How does a nanobody grip a surface where oily side chains lie among charged ones and beside the polar backbone of a strand? Burying the oily groups is favorable, but any polar group that loses its water needs a new partner. That is the problem posed by this site on the Stage 0 sporulation protein A homolog from a Lachnospiraceae bacterium.

Target sequence: MPVRILVIDDEKPLLHMMTDTLHRVCSKQDEIVSFSSAKELRRCEDRHFDVAFIDVRLGNISGVTFAKELLKDSPKCNIIYVTADDTVQAGIFSTRPSGYILKPYTDEEIRAELDNLRYPVSK

Starting nanobody: QVQLQESGGGLVQAGGSLRLTCALSERPDRFLPTGWFRQPPGKEREFVASLGRSGDSTHYTDSVKGRFTISRDNAENTLYLQMNSLKTEDTAVYYCAALELIRGRGGRLYEYWGQGTQVTVSS

The predicted pose of the binder on its target:
């Protein structure tokens, strides 16, 4: 089934690493949208996403703040946080994430998150 | 396997205080966050407060900020919610929760919930 997947990371090499991983593990029919900053959400015409891979630290804002904004338009979006350490985010609980991935990650870890989403994806 | 049990609820007059306790079967610092949710009468369960794995990172919903304090005692396997300046709007069943990420074949997010304790704030 085609899904629409958001990736956001303000560090472009890490953003490209995640998008490359998703191209390897996802269907060719799936749409992968990448943002290097939170501001791109307000410029986005279609703000509906089935899955979002969100770096916990996005420059001057937290990934939790971005996720709350995204959930206003996509309340059933499966939030998957990506972070370098596990101490950062007491606020993660408030966004009811589908997953939480520690860097460095493997293709298998990303595939497992996509196979175990909190909210169903269908179309 | 992971078990959580809340206690300390009850009836209290507005302006009063209560301290909720959550007994966990595991040390709280084994979890990504631990936290508290509440379910007001006739409403969906809502986030109240969470504490990060390190213990220094906290997050509160706006309506309780400055009045409620989350804390823990890792040696006693206990999570606390100190509730001060209680309002009738704080009336709810309060649940403690823990979020566990099991690294391995794909990170997996596990949610553990207590059975809840009733807090009733009378005017």
């Amino acid at each position: 089934m085609p899904v629409r997947i958001l990736v956001i990371d303000d560090e472009k090499p890490l953003l490209h690493m995640m998008t490359d991983t998703l191209h390897r593990v996802c269907s060719k029919q799936d749409e992968i949208v990448s943002f290097s900053s939170a501001k791109e959400l307000r410029r986005c015409e279609d703000r509906h996403f089935d899955v979002a891979f969100i770096d916990v630290r996005l420059g001057n804002i937290s990934g939790v703040t971005f996720a709350k904004e995204l959930l206003k338009d996509s309340p059933k979006c499966n939030i998957i946080y990506v972070t370098a350490d596990d101490t950062v985010q007491a606020g993660i609980f408030s966004t009811r994430p589908s997953g939480y991935i520690l860097k460095p990650y493997t293709d298998e870890e990303i595939r497992a998150e996509l196979d175990n989403l909190r909210y169903p994806v269908s179309k | 396997q992971v078990q959580l049990q809340e206690s300390g609820g009850g009836l209290v007059q507005a302006g009063g205080s209560l301290r909720l306790t959550c007994a966990l079967s595991e040390r709280p610092d084994r979890f990504l966050p631990t936290g508290w949710f509440r379910q007001p009468p006739g409403k969906e369960r809502e986030f109240v407060a969470s504490l990060g794995r390190s213990g220094d990172s906290t997050h509160y919903t706006d309506s309780v900020k400055g009045r409620f304090t989350i804390s823990r005692d890792n040696a006693e396997n206990t999570l606390y919610l100190q509730m001060n300046s209680l309002k009738t709007e704080d009336t709810a069943v309060y649940y403690c929760a823990a979020l566990e990420l099991i690294r391995g074949r794909g990170g997996r997010l596990y949610e553990y919930w207590g059975q809840g304790t009733q807090v009733t704030v009378s005017s």

All structures and binding changes described here are computed predictions, not experimental observations. Numbering runs sequentially along each chain, without an antibody scheme. Substitutions are always in the nanobody, and target residues are labelled as such. Each mutant is compared with its parent, the best design so far. The first parent has no reliably modelled position on the target.

What does G55->A in CDR2 do?

Result: Computed binding goes up, and this mutant becomes the parent. The nanobody now has a defined position, yet A55 makes no lasting contact with the target, so contacts do not explain the gain.

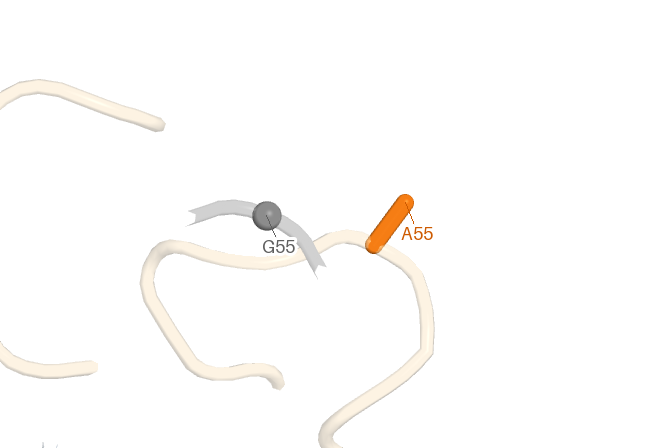
G55->A, with the old side chain gray and the new one orange; target residues, blue in close-ups, are too distant to appear here. Throughout, dashed lines are the polar contacts of just the one model drawn; the text goes by what most predictions agree on, which may be fewer bonds.

What happens with G35->S in CDR1 and G106->P in CDR3?

Result: The mutant is expected to be a weaker binder and is dropped. In the parent, G35 grazes target F93, and G106 grazes target E109, A112 and E113. The mutant cannot be placed reliably. Either substitution might crowd the interface or restrict the backbone.

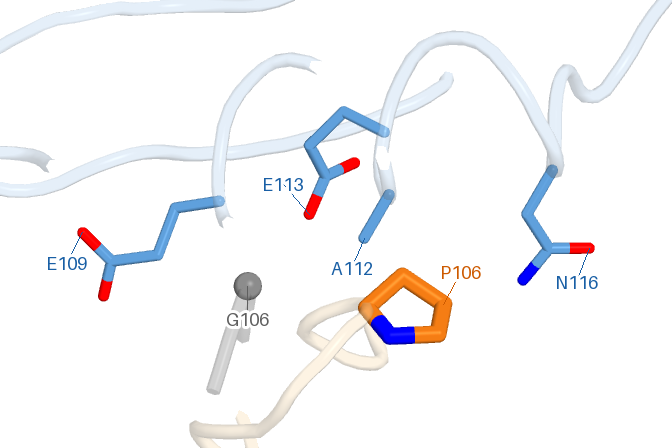
G106->P beside target E109, A112, E113 and N116.

How do A98->V and E111->D in CDR3 fare?

Result: They are predicted to destabilize the complex, so the parent stays. A98 only brushes target F93, whereas E111 forms salt bridges with target R96 and R118. No dependable binding mode remains. Aspartate keeps the charge but may lack the reach, although the bulkier valine could also be responsible.

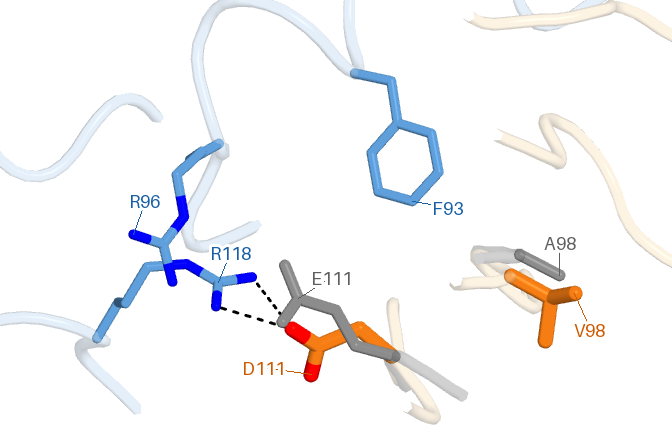
E111->D and A98->V with target F93, R96 and R118.

What about S50->R in CDR2 with L99->I in CDR3?

Result: Computed binding goes down sharply, and neither is kept. S50 lies against target A90 and F93 and hydrogen-bonds to the backbone of that alanine, while L99 rests on target F93. The mutant's placement is uncertain. Arginine is plausibly too large here, though isoleucine's different branching may contribute.

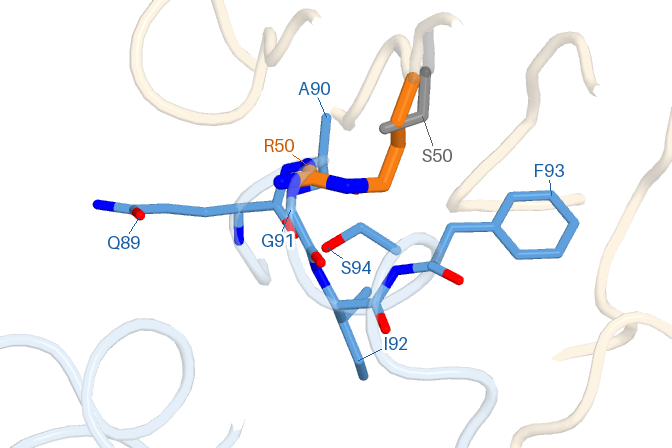
S50->R overlaid on the parent's pose, with target Q89 through S94.

What follows from P33->V and T34->M in CDR1, plus G106->S in CDR3?

Result: This mutant is predicted to bind far more tightly and becomes the parent. V33 keeps proline's contacts with target I92 and F93 and adds target A90. M34, like the threonine, only skims target F93. S106 makes a new hydrogen bond to the backbone of target L102.

Nearby, G107 gains a backbone-to-backbone hydrogen bond with target Y100, L109 meets target S98, and E111 meets target F93. L32 loses its packing against target Y100, as does S50 against target F93. Better nonpolar fit and pairing with the target strand may both help, but no single substitution can be credited.

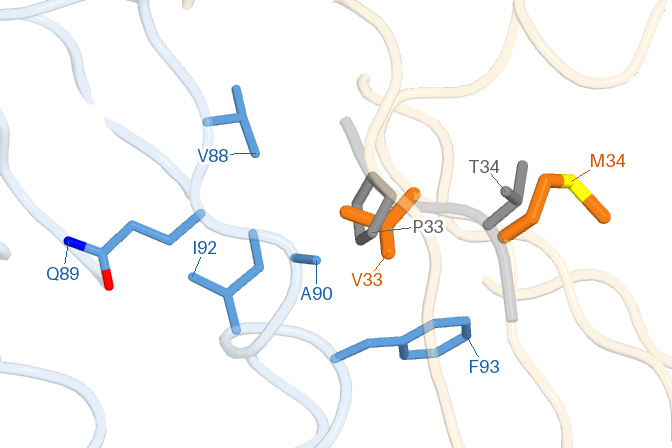
P33->V and T34->M with target V88, Q89, A90, I92 and F93.

What is the effect of G107->D and R108->S in CDR3?

Result: Computed binding is essentially unchanged, and the parent is retained. Position 107 loses its backbone bond to target Y100. Position 108 loses its backbone bond to target E113 and most of its contact with target N116. L32 regains packing against target Y100, which may compensate.

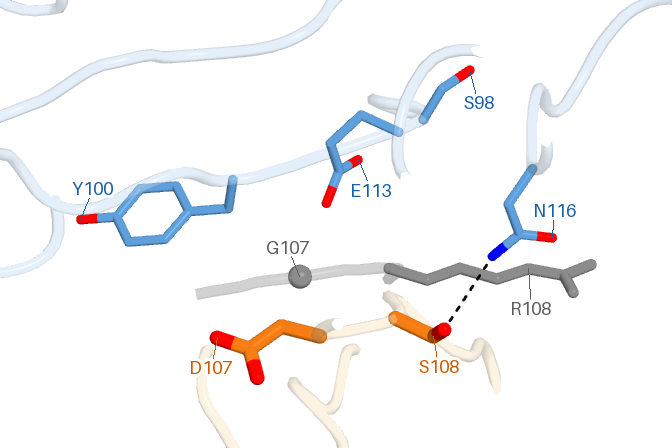
R108->S and G107->D with target S98, Y100, E113 and N116.

How does G35->V in CDR1 fare alone?

Result: It is expected to make a much weaker binder and is discarded. G35 lies just within reach of target F93, and with valine no convincing complex forms. Together with the earlier serine mutant, this suggests there is little room for a side chain.

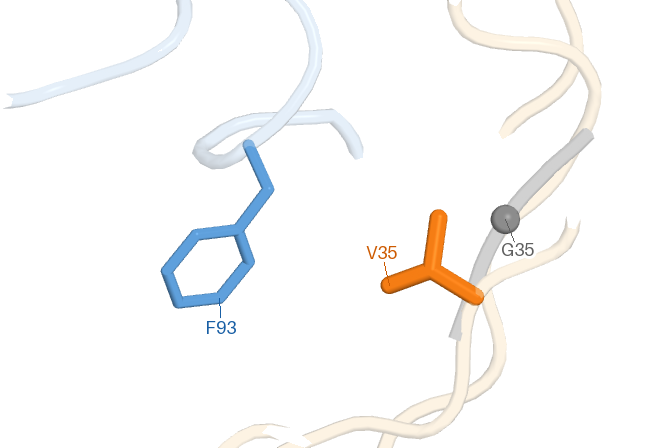
G35->V beside target F93.

What do V33->F in CDR1 and I102->T and S106->G in CDR3 do?

Result: The mutant is predicted to bind more weakly, so the parent stands. F33 still contacts target I92 and F93 but trades target A90 for V88. G106 lacks serine's bond to target L102, and position 102 has no persistent contact either way. S50 gives up its hold on target A90 and meets target F93, which F47 loses. The larger ring may disturb this cluster, though the lost serine could matter too.

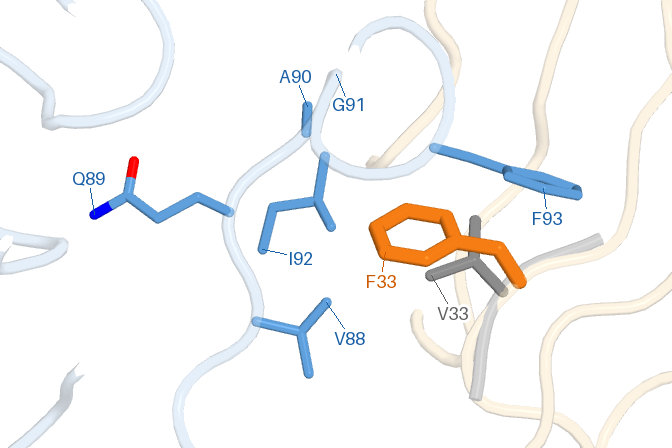
V33->F with target V88 through F93.

What does L109->D in CDR3 change?

Result: It is predicted to destabilize the complex greatly and is rejected. L109 lies across target P97, S98, G99 and Y100, while the mutant finds no settled position. Aspartate probably both removes nonpolar packing and brings a charge that is costly to bury.

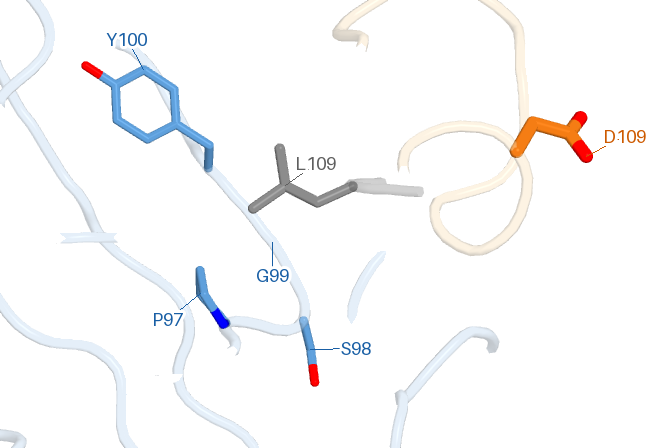
L109->D overlaid on the parent's pose, with target P97 through Y100.

And S50->N in CDR2?

Result: Computed binding drops steeply, and serine stays. S50 nestles against target A90 and bonds to its backbone, whereas the mutant cannot be placed with confidence. Asparagine can also form hydrogen bonds, so size is the likelier problem, consistent with the arginine mutant.

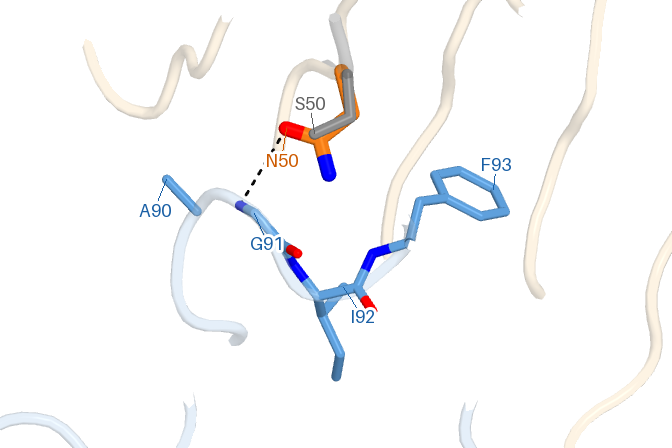
S50->N with target A90, G91, I92 and F93.

What comes of S57->N in CDR2 with R103->G in CDR3?

Result: The mutant is expected to be a stronger binder and is the new parent. S57 scarcely reaches target V88 and A90, but N57 hydrogen-bonds to both backbones and presses against the alanine. Position 103 has no stable contact before or after. G107 also gains a backbone bond to target E113, while E111 loses packing against target R96. Asparagine's longer reach is a plausible cause, but it is not tested alone.

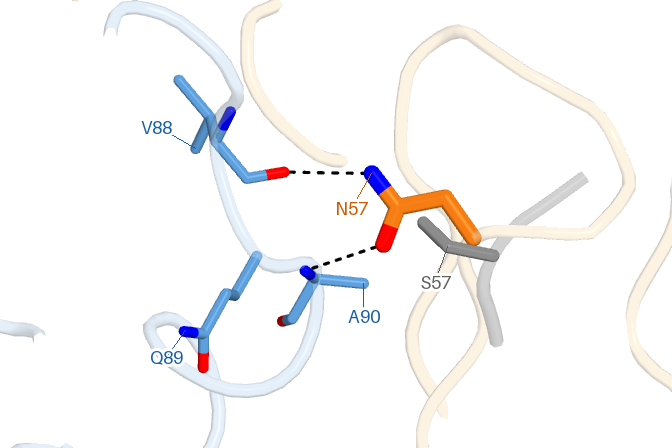
S57->N with target V88, Q89 and A90.

How do G107->Y and R108->G in CDR3 compare?

Result: Computed binding goes down, and the pair is set aside. The backbone bonds from these positions to target Y100 and E113 disappear. So do the bonds from S106 to target L102 and from L109 to target S98. This wider loosening may explain the contrast with the neutral pair at the same positions.

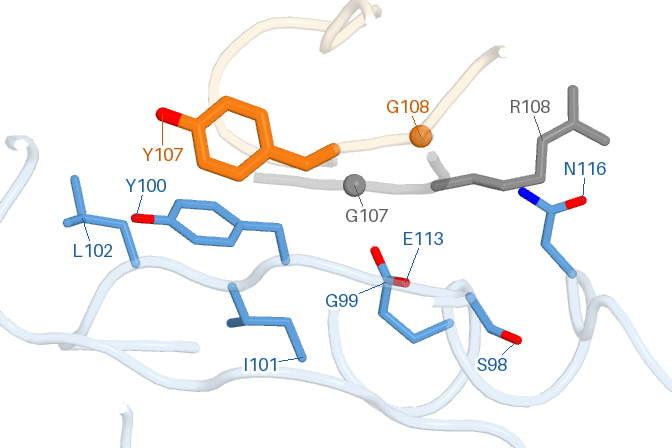
G107->Y and R108->G with target S98 through L102, E113 and N116.

What happens with D29->S in CDR1 and L109->N in CDR3?

Result: The mutant is predicted to bind far more weakly and is not kept. Neither residue at 29 holds the target. N109 loses leucine's packing along target P97 through Y100 and its backbone bond to target S98. The nanobody shifts: F37, F47 and H59 lose contacts with target R96, F93 and K68, respectively, while L32 picks up target Y100. Given the aspartate mutant, losing leucine is the likely cause.

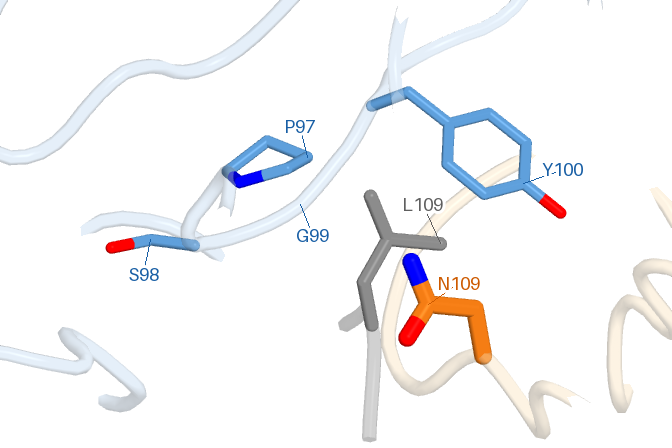
L109->N with target P97, S98, G99 and Y100.

What about I102->P and R108->H in CDR3?

Result: They are predicted to stabilize the complex, and both pass into the parent. P102, like isoleucine, makes no lasting contact. H108 keeps arginine's contacts and adds hydrogen bonds to the backbones of target S98 and N116. L109 gains a backbone bond to target R118, and E111 packs against that arginine. G107 loses its bond to target E113, and W113 its packing against target R96. Histidine's compact polar ring may suit this spot, and proline may stiffen the loop, but their effects cannot be separated.

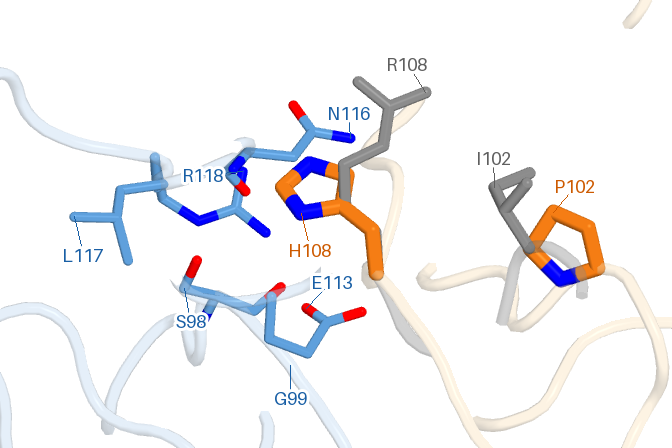
R108->H and I102->P near target S98, E113, N116 and R118.

What is the outcome of S106->D, L109->F and E111->W in CDR3?

Result: Computed binding falls a long way, leaving the parent in place. There, S106 bonds to target L102, L109 lies along target P97 through Y100, and E111 pairs with target R96 and R118. The mutant has no trustworthy placement. Added bulk and lost salt bridges are both plausible reasons.

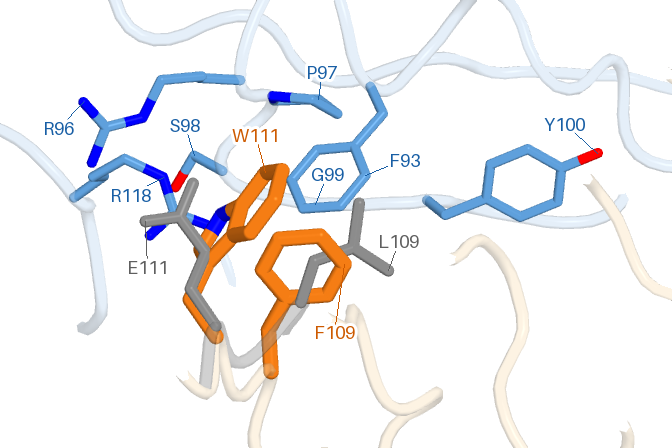
L109->F and E111->W overlaid on the parent's pose, with target F93, R96 through Y100, and R118.

How does G52->V in CDR2 fare with H108->Q and L109->W in CDR3?

Result: This mutant is expected to be a far weaker binder and is dropped. G52 sits at the fringe of target A90, while H108 and L109 both bond to the backbone of target S98. No clear binding mode survives. Tryptophan may be too large for leucine's place, but any of the three could contribute.

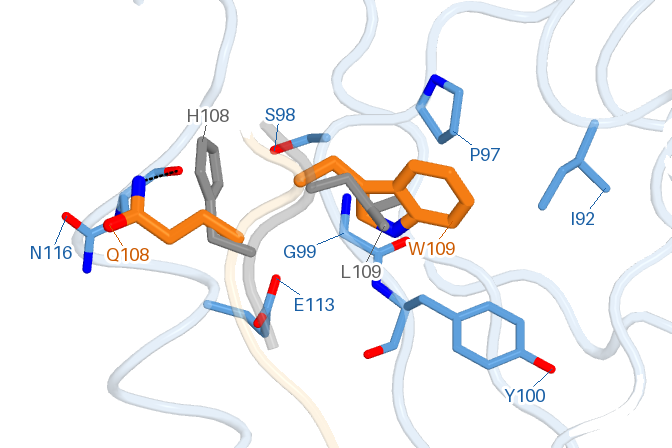
L109->W and H108->Q with target I92, P97 through Y100, E113 and N116.

What do N57->F in CDR2 and L99->R and L101->R in CDR3 bring?

Result: They are predicted to destabilize the complex severely and are not adopted. N57 bonds to target V88 and A90, L99 covers target I92 and F93, and L101 rests on target Y100. The mutant's position is unresolved, perhaps because phenylalanine cannot make those bonds and the arginines put charge against nonpolar surface.

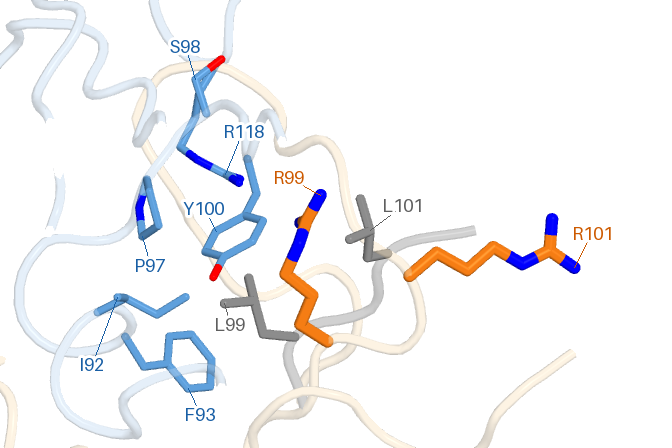
L99->R and L101->R overlaid on the parent's pose, near target I92, F93, Y100 and R118.

The best design overall carries P33->V, T34->M, G55->A, S57->N, I102->P, R103->G, G106->S and R108->H. It is predicted to bind far more tightly than the starting nanobody, with a confidently modelled interface.

Final sequence: QVQLQESGGGLVQAGGSLRLTCALSERPDRFLVMGWFRQPPGKEREFVASLGRSADNTHYTDSVKGRFTISRDNAENTLYLQMNSLKTEDTAVYYCAALELPGGRSGHLYEYWGQGTQVTVSS

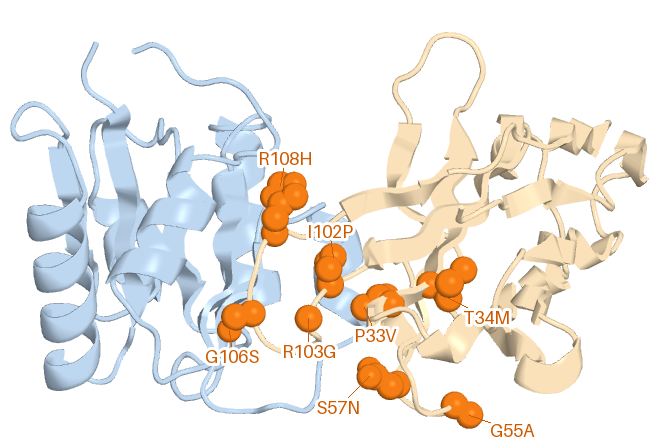
The final complex, with the target pale blue, the nanobody pale orange and side chains that differ from the start as orange spheres.

What, then, does this target want from a binder? The predictions favor nonpolar cover for target F93 and its neighbors, supplied by nanobody V33, F37, F47, A97 and L99. Along target P97 through Y100 they favor leucine at 109, with L101 also resting on target Y100. Around that core, compact polar side chains at S50, N57, S106 and H108 bond to the target's backbone. H59 bonds to target K68, and glutamate at 111 pairs with target R96 and R118. G107 pairs with the backbone of target Y100, although one mutant loses that bond at no net predicted cost.

The predictions argue most directly against enlarging G35 or S50 and against putting an acidic residue at 109. With less certainty, because the substitutions come in groups, they also disfavor asparagine at 109, aromatic bulk at 33, 57 or 109, arginine at 99 and 101, and replacing E111.